Side-chain replacements in a minibinder against a bacterial polymerase nucleotidyl transferase domain-containing protein

Target sequence: MVKKRREIKKIVSKYKNSLETLGINVSQIILYGSYAKNRAKEYSDIDIAVVSPDFKKLDLFERQELLSKAHHKFGEPIEPIGLTPEQLKEKKGFIREIVENGVVISSK

Starting minibinder, 80 residues: QRKYSAEEAAEEMEDMLKQFKDKFKPDDTSDLENMIEEVRNGEVEDAFDAFIEFLKALIALSLELIAEQRAKARGEGGNQ

Predicted starting complex, target first:
Amino acid sequence: MVKKRREIKKIVSKYKNSLETLGINVSQIILYGSYAKNRAKEYSDIDIAVVSPDFKKLDLFERQELLSKAHHKFGEPIEPIGLTPEQLKEKKGFIREIVENGVVISSK
Amino acid sequence: QRKYSAEEAAEEMEDMLKQFKDKFKPDDTSDLENMIEEVRNGEVEDAFDAFIEFLKALIALSLELIAEQRAKARGEGGNQ
């Protein structure tokens, strides 16, 4: 069954709490991809961009390792990427698509 | 309306792969290179969706490499 926005928010909130337990300061989380476009299917990932100033000192692979540590729930198809507030502000390339077509589902 | 074009997607994919290609074995990147060519040839329905699938594949490959390197560094993956 395709998850509703309220369920997505609950899943992401638990994930955010897990990140914060690891010491990551989460500025906001943006939902994008098929769920944000209301085109999700039963097998669709929950694509999120996690925005944190703590990613500034980390390359792509270091960000993903840290994001994967926070993913404790079995059966929940969260696919996170890590962005900095500066990357979000610059809006280059695919980040522009995330900003323009995504839905902010968690913010401080 | 602006759309993320196949040309933009292929260029960003290639730029990302180039930045990390030295970390991968040549045979490990062939699937990623095929994904770039599919996008360039217009063989995908949505360029942004294709970019995201590429990004996930790149990240998965990179996490495998990181795990291998950490096992070697600890000596725990070595022969005992």

The site on the target combined two nonpolar patches, one around L60 and F61 and the other around Y32 and F94, with charged residues including R39, D45, D47, E65, R96 and E97. Binder helices 1 and 3 each reached both patches, while the binder's N-terminal loop lay beside target F94, R96 and E97. All structures and outcomes described here were computed predictions, and none was measured in a laboratory.

Each mutant was built from and compared with the parent, meaning the best design up to that point. Below, target residues are marked as such, and all others belong to the binder.

1. E8W+R70H replaced two charged residues: E8 in helix 1 had formed a salt bridge with target R96, and R70 in helix 3 another with target E65. Predicted affinity fell, and the parent was kept. W8 rested against target G93 with no salt bridge, H70 hydrogen-bonded to target E65, and Y4 lost its backbone hydrogen bond to target E97. Lost charge pairing was a plausible cause, but this mutant alone could not show which replacement mattered.

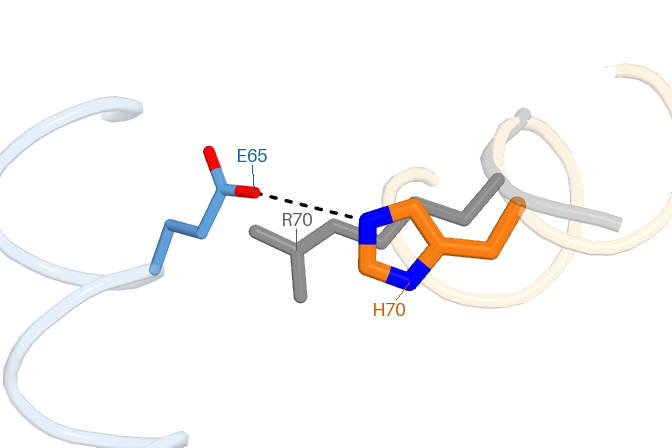
R70H near target E65, with the parent overlaid on the mutant's pose, the old side chain in gray, the new one in orange and the target in blue. Throughout, dashed lines are the polar contacts of just the one model drawn; the text goes by what most predictions agree on, which may be fewer bonds.

2. R70H alone changed the arginine that paired with target E65. Predicted affinity held steady. H70 only grazed that glutamate, M16 gained contact with target L60, and F48 and K56 lost their contacts with target Y32 and E79, respectively. The salt bridge at position 70 appeared dispensable, which pointed to E8W as the likelier cause of the preceding fall.

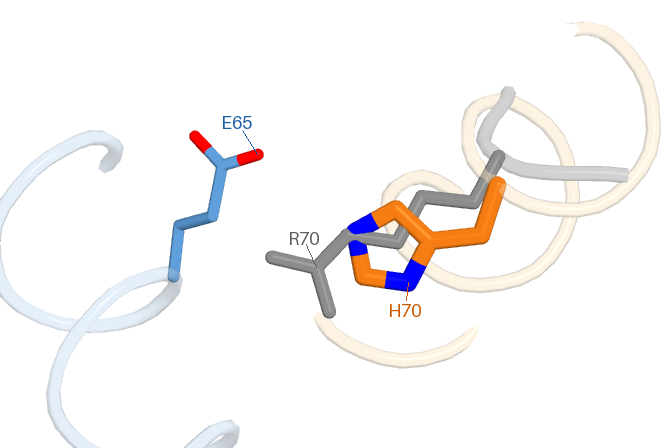
R70H and target E65, with the parent superimposed on the mutant's pose.

3. R70K put a different positive side chain in place of the same partner of target E65. There was no appreciable change in predicted affinity. Although lysine kept the charge, it made no lasting contact with the target, again suggesting that this ion pair added little.

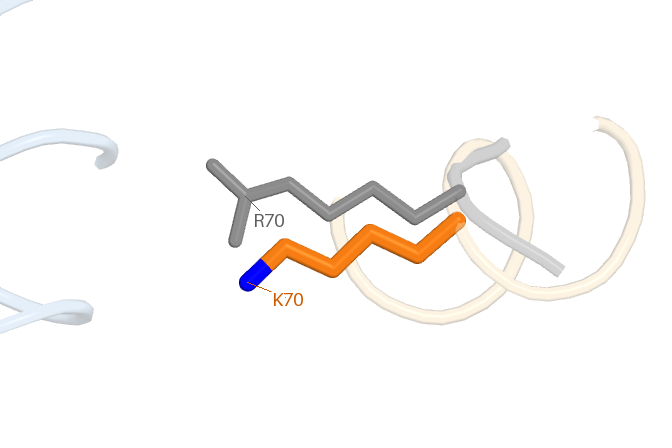
R70K, with the parent superimposed on the mutant's pose and no target residue near enough to draw.

4. F48L removed an aromatic ring in helix 3 that had lain against target Y32, F94 and E97. The mutant roughly matched the parent in predicted affinity. L48 still reached target F94 and E97, though not target Y32, and I52 gained contact with target F94. A smaller nonpolar side chain seemed sufficient here.

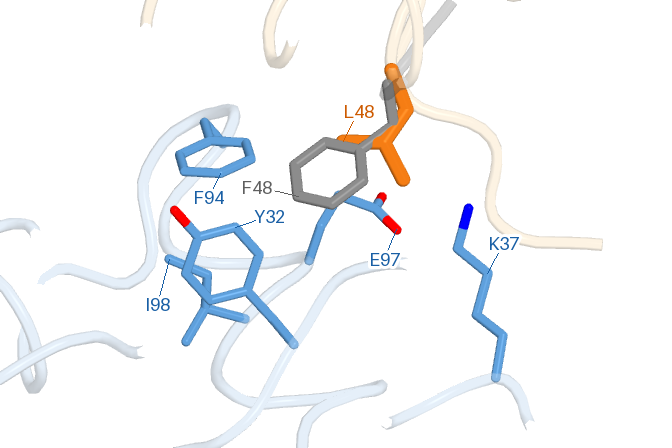
F48L among target Y32, K37, F94, E97 and I98.

5. K56R altered a helix 3 lysine that formed salt bridges with target D45 and D47 and touched target E79. Predicted affinity stayed level. R56 retained only the bridge to target D47, and F48 lost contact with target Y32. Either positive side chain could apparently complement this acidic patch, with no advantage for the bulkier arginine.

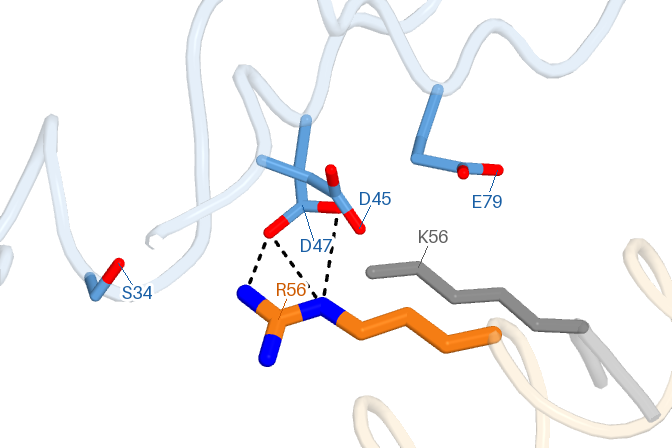
K56R beside target S34, D45, D47 and E79.

6. I66V+R70N shortened two helix 3 residues, of which I66 had contacted target F61 and R70 had paired with target E65. Together they left predicted affinity about where it was. V66 still met target F61, whereas N70 had no persistent partner on the target. Valine probably preserved enough nonpolar surface, and the result agreed with the earlier tolerance at position 70. The starting design remained the parent.

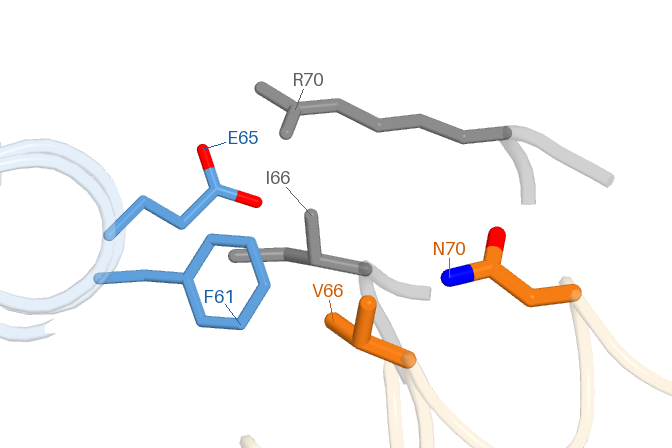
I66V+R70N with target F61 and E65.

7. E12D took one methylene group out of a helix 1 glutamate that lay against target G93 and hydrogen-bonded to the backbone of target F94. Predicted affinity rose sharply, and the mutant became the parent. D12 kept both interactions and also pressed against target F94. Elsewhere, M16 gained contact with target L60, and K56 lost contact with target E79. The shorter, less flexible side chain may have held its carboxylate in a better position for the hydrogen bond and let helix 1 sit closer.

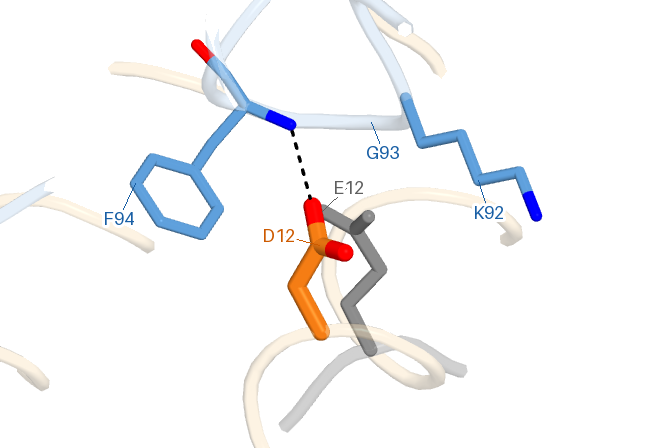
E12D next to target K92, G93 and F94.

8. M16L exchanged a helix 1 methionine, in contact with target L60 and F94, for a branched residue of similar size. Predicted affinity was essentially unchanged. L16 reached only target L60, so the contact between methionine and target F94 probably contributed little.

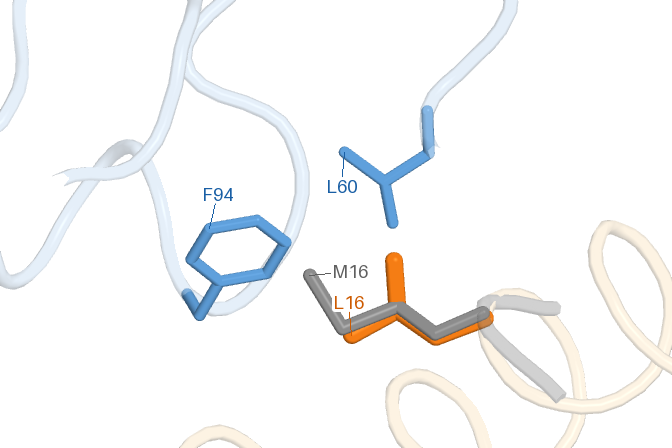
M16L with target L60 and F94.

9. M16L+S62A combined the replacement of that methionine, which touched target L60 and F94, with that of a helix 3 serine beside target F61. Predicted affinity again showed no clear shift. L16 only brushed its two target neighbors, while A62 stayed against target F61. The serine hydroxyl seemed unnecessary next to this aromatic ring. Neither replacement was retained.

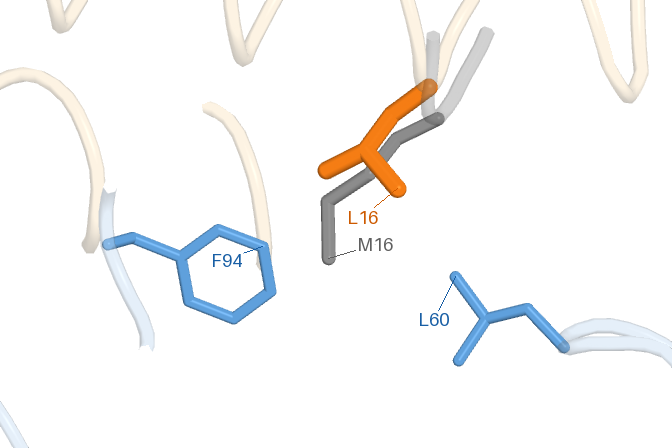
The M16L replacement of the double mutant, beside target L60 and F94.

10. K3P+F20L changed a loop lysine that had only marginal contact with target R96 and E97, and a helix 1 phenylalanine that rested on target L60 and F61. Predicted affinity rose, and both replacements joined E12D in the parent. P3 skimmed target R96, and L20 kept both nonpolar contacts. R2 gained a backbone hydrogen bond to target R96, while Y4 no longer lay against target E97. Proline may have restrained the loop, or leucine may have fitted the patch better, but their effects were not separated.

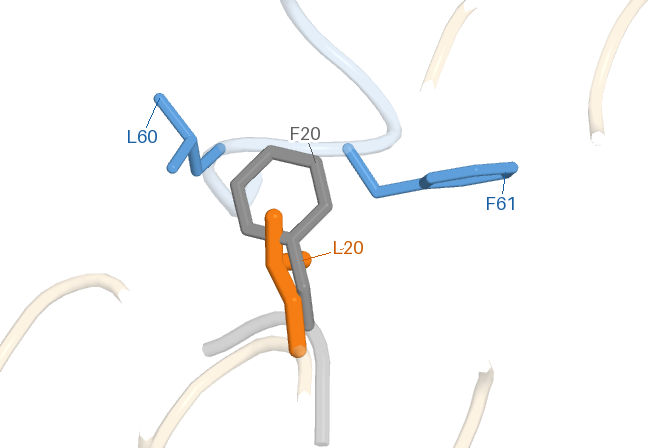
F20L against target L60 and F61.

11. D15S removed a negative charge from a helix 1 position that had no regular contact with the target. Predicted affinity remained at about the parent's level. S15 did not engage the target either, as would be expected of a position outside the interface.

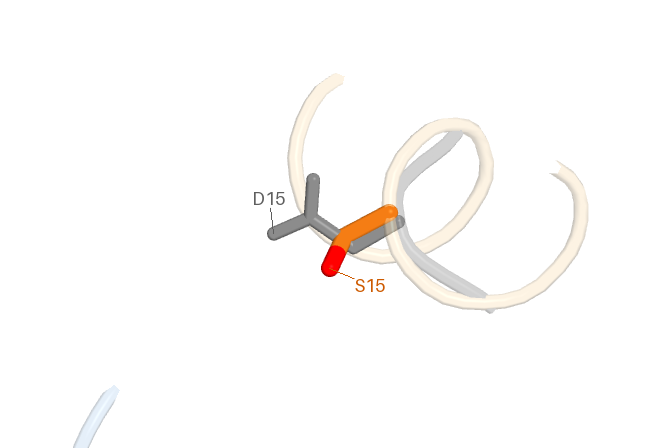
D15S, with no target residue near enough to draw.

12. Y4I replaced the loop tyrosine that lay over target G93 and F94. No net change in predicted affinity followed. I4 kept both contacts and made a backbone hydrogen bond to target E97. Q19 reached target F61, and K23 met target D59 and paired with target E62. In exchange, D12, L20 and L65 lost contact with target G93, L60 and F61, respectively. These shifts may have offset one another, and the aromatic ring did not appear essential.

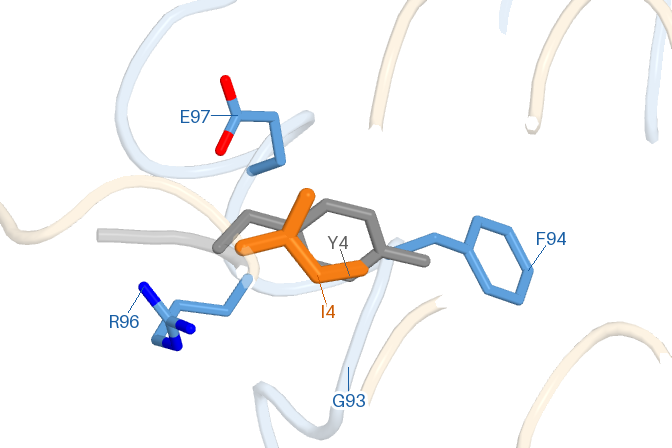
Y4I near target G93, F94, R96 and E97.

13. F48P placed proline in helix 3, where phenylalanine had contacted target Y32, F94 and E97. The result was a rise in predicted affinity, and F48P was carried forward. P48 touched only target E97. Y4, Q19 and K23 gained contacts with target E97, F61 and D59, respectively, while D12 ceased to rest against target G93 and F94, and M16 left target F94. The contacts did not readily explain the gain. Since leucine had been neutral here in an earlier parent, proline's constraint on the backbone may have mattered more than removal of the aromatic ring.

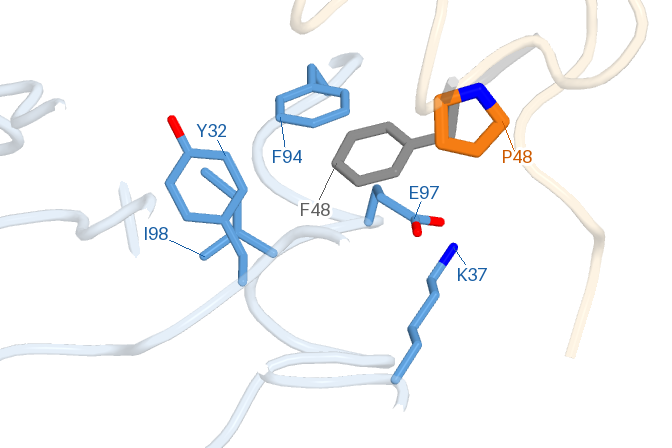
F48P among target Y32, K37, F94, E97 and I98.

14. F51A reduced a helix 3 phenylalanine, which sat against target F94, to a methyl side chain. Predicted affinity fell, so the replacement was dropped. A51 still touched target F94, L55 now did too, and D49 gained a salt bridge with target K37. These additions apparently could not make up for the large ring, which probably buried more nonpolar surface and may also have supported the binder's own fold.

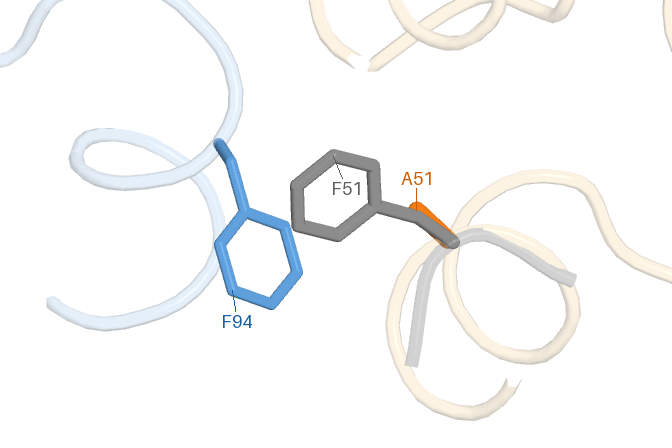
F51A opposite target F94.

15. M16L was tested in the parent carrying P48, where the methionine contacted only target L60. Predicted affinity hardly moved. L16 made just glancing contact with target L60 and F61, which suggested that the interface depended little on a close fit at this position.

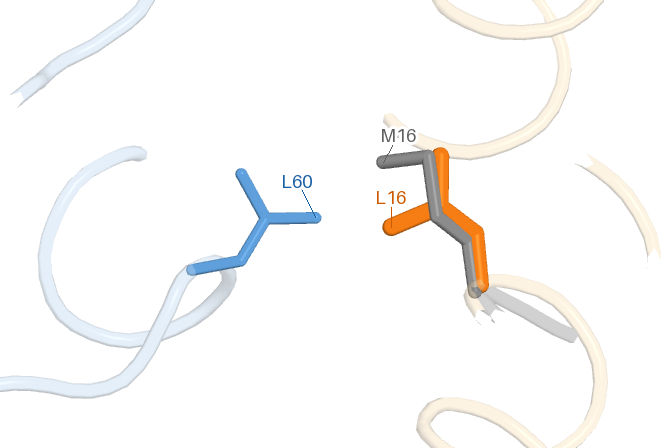
M16L beside target L60.

16. R2Y+D12V changed two hydrogen-bonding residues: R2 in the loop had made a backbone hydrogen bond to target R96, and D12 had bonded to the backbone of target F94. Predicted affinity fell steeply, and the parent was retained. Neither Y2 nor V12 stayed in contact with the target. The salt bridge from E8 to target R96 also disappeared, as did the contacts of M16 and Q19 with target L60 and F61, although D49 paired with target K37. A valine side chain cannot accept a hydrogen bond, and position 12 had already proved sensitive, so D12V was a plausible cause. Its effect was not isolated from that of R2Y, however.

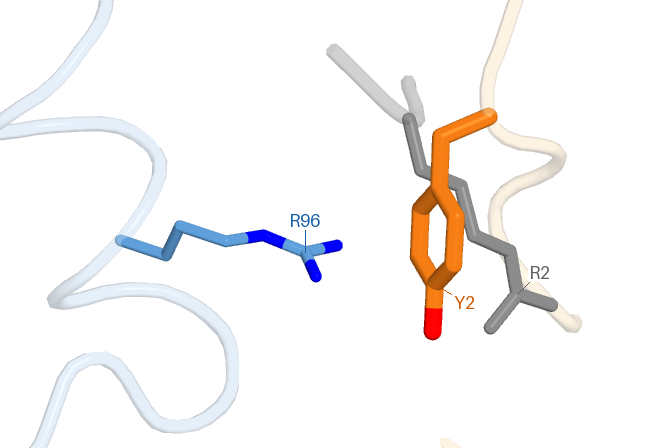
R2Y near target R96.

17. Q1N shortened the N-terminal residue, which had lightly touched target E100. Mutant and parent were comparable in predicted affinity. N1 made the same faint contact, consistent with a chain end that contributed little.

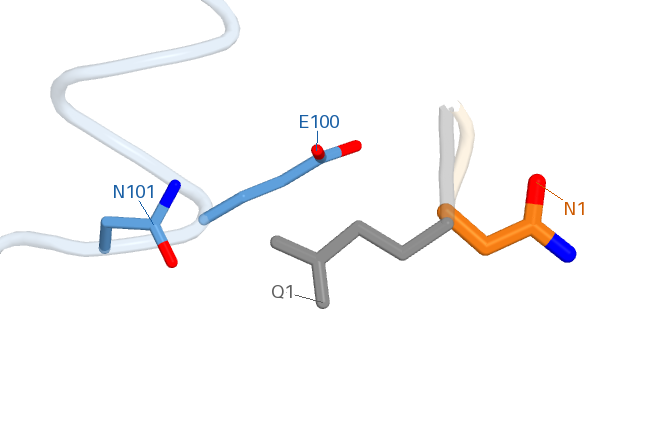
Q1N with target E100 and N101.

18. L55K introduced a positive charge in helix 3, where leucine had rested on target I81. Predicted affinity was little altered, and the parent stood. K55 kept that contact, perhaps because its hydrocarbon stem could substitute for leucine while its amino group remained exposed to water.

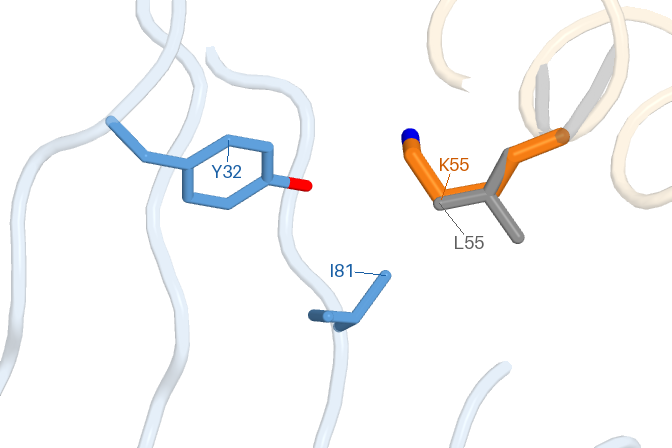
L55K beside target Y32 and I81.

The best design overall carried K3P+E12D+F20L+F48P, and its predicted affinity was far above that of the starting design. Its interface was modelled with confidence.

Final sequence: QRPYSAEEAAEDMEDMLKQLKDKFKPDDTSDLENMIEEVRNGEVEDAPDAFIEFLKALIALSLELIAEQRAKARGEGGNQ

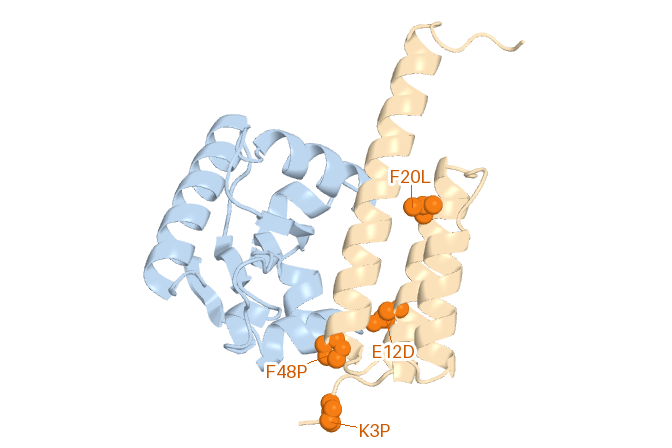
The whole final complex, with the target in pale blue, the binder in pale orange and the side chains that differ from the start as orange spheres.

Taken together, the predictions favored a binder well matched to the stretch from target G93 to E97. The clearest preference was for aspartate over glutamate at position 12, hydrogen-bonded to the backbone of target F94. They also favored a large nonpolar side chain at 51 against target F94, proline over phenylalanine at 48, and probably an acidic residue at 8 to pair with target R96. Proline at 3 and leucine at 20 were supported only as a pair.

In the final model, M16 met target L60, and residues including L20, F24 and L58 covered target F61 with nonpolar surface. Complementary charges linked K23 with target D59 and E62, D49 with target R39, and K56 with target D45 and D47, although most of these contacts were not tested directly. Positions 1, 4, 15, 16, 55, 56, 62, 66 and 70 tolerated the replacements tried without gaining from them. The changes that the predictions disfavored were trimming F51 to alanine, combining tyrosine at 2 with valine at 12 and, by inference, exchanging the charge at 8 for a bulky tryptophan.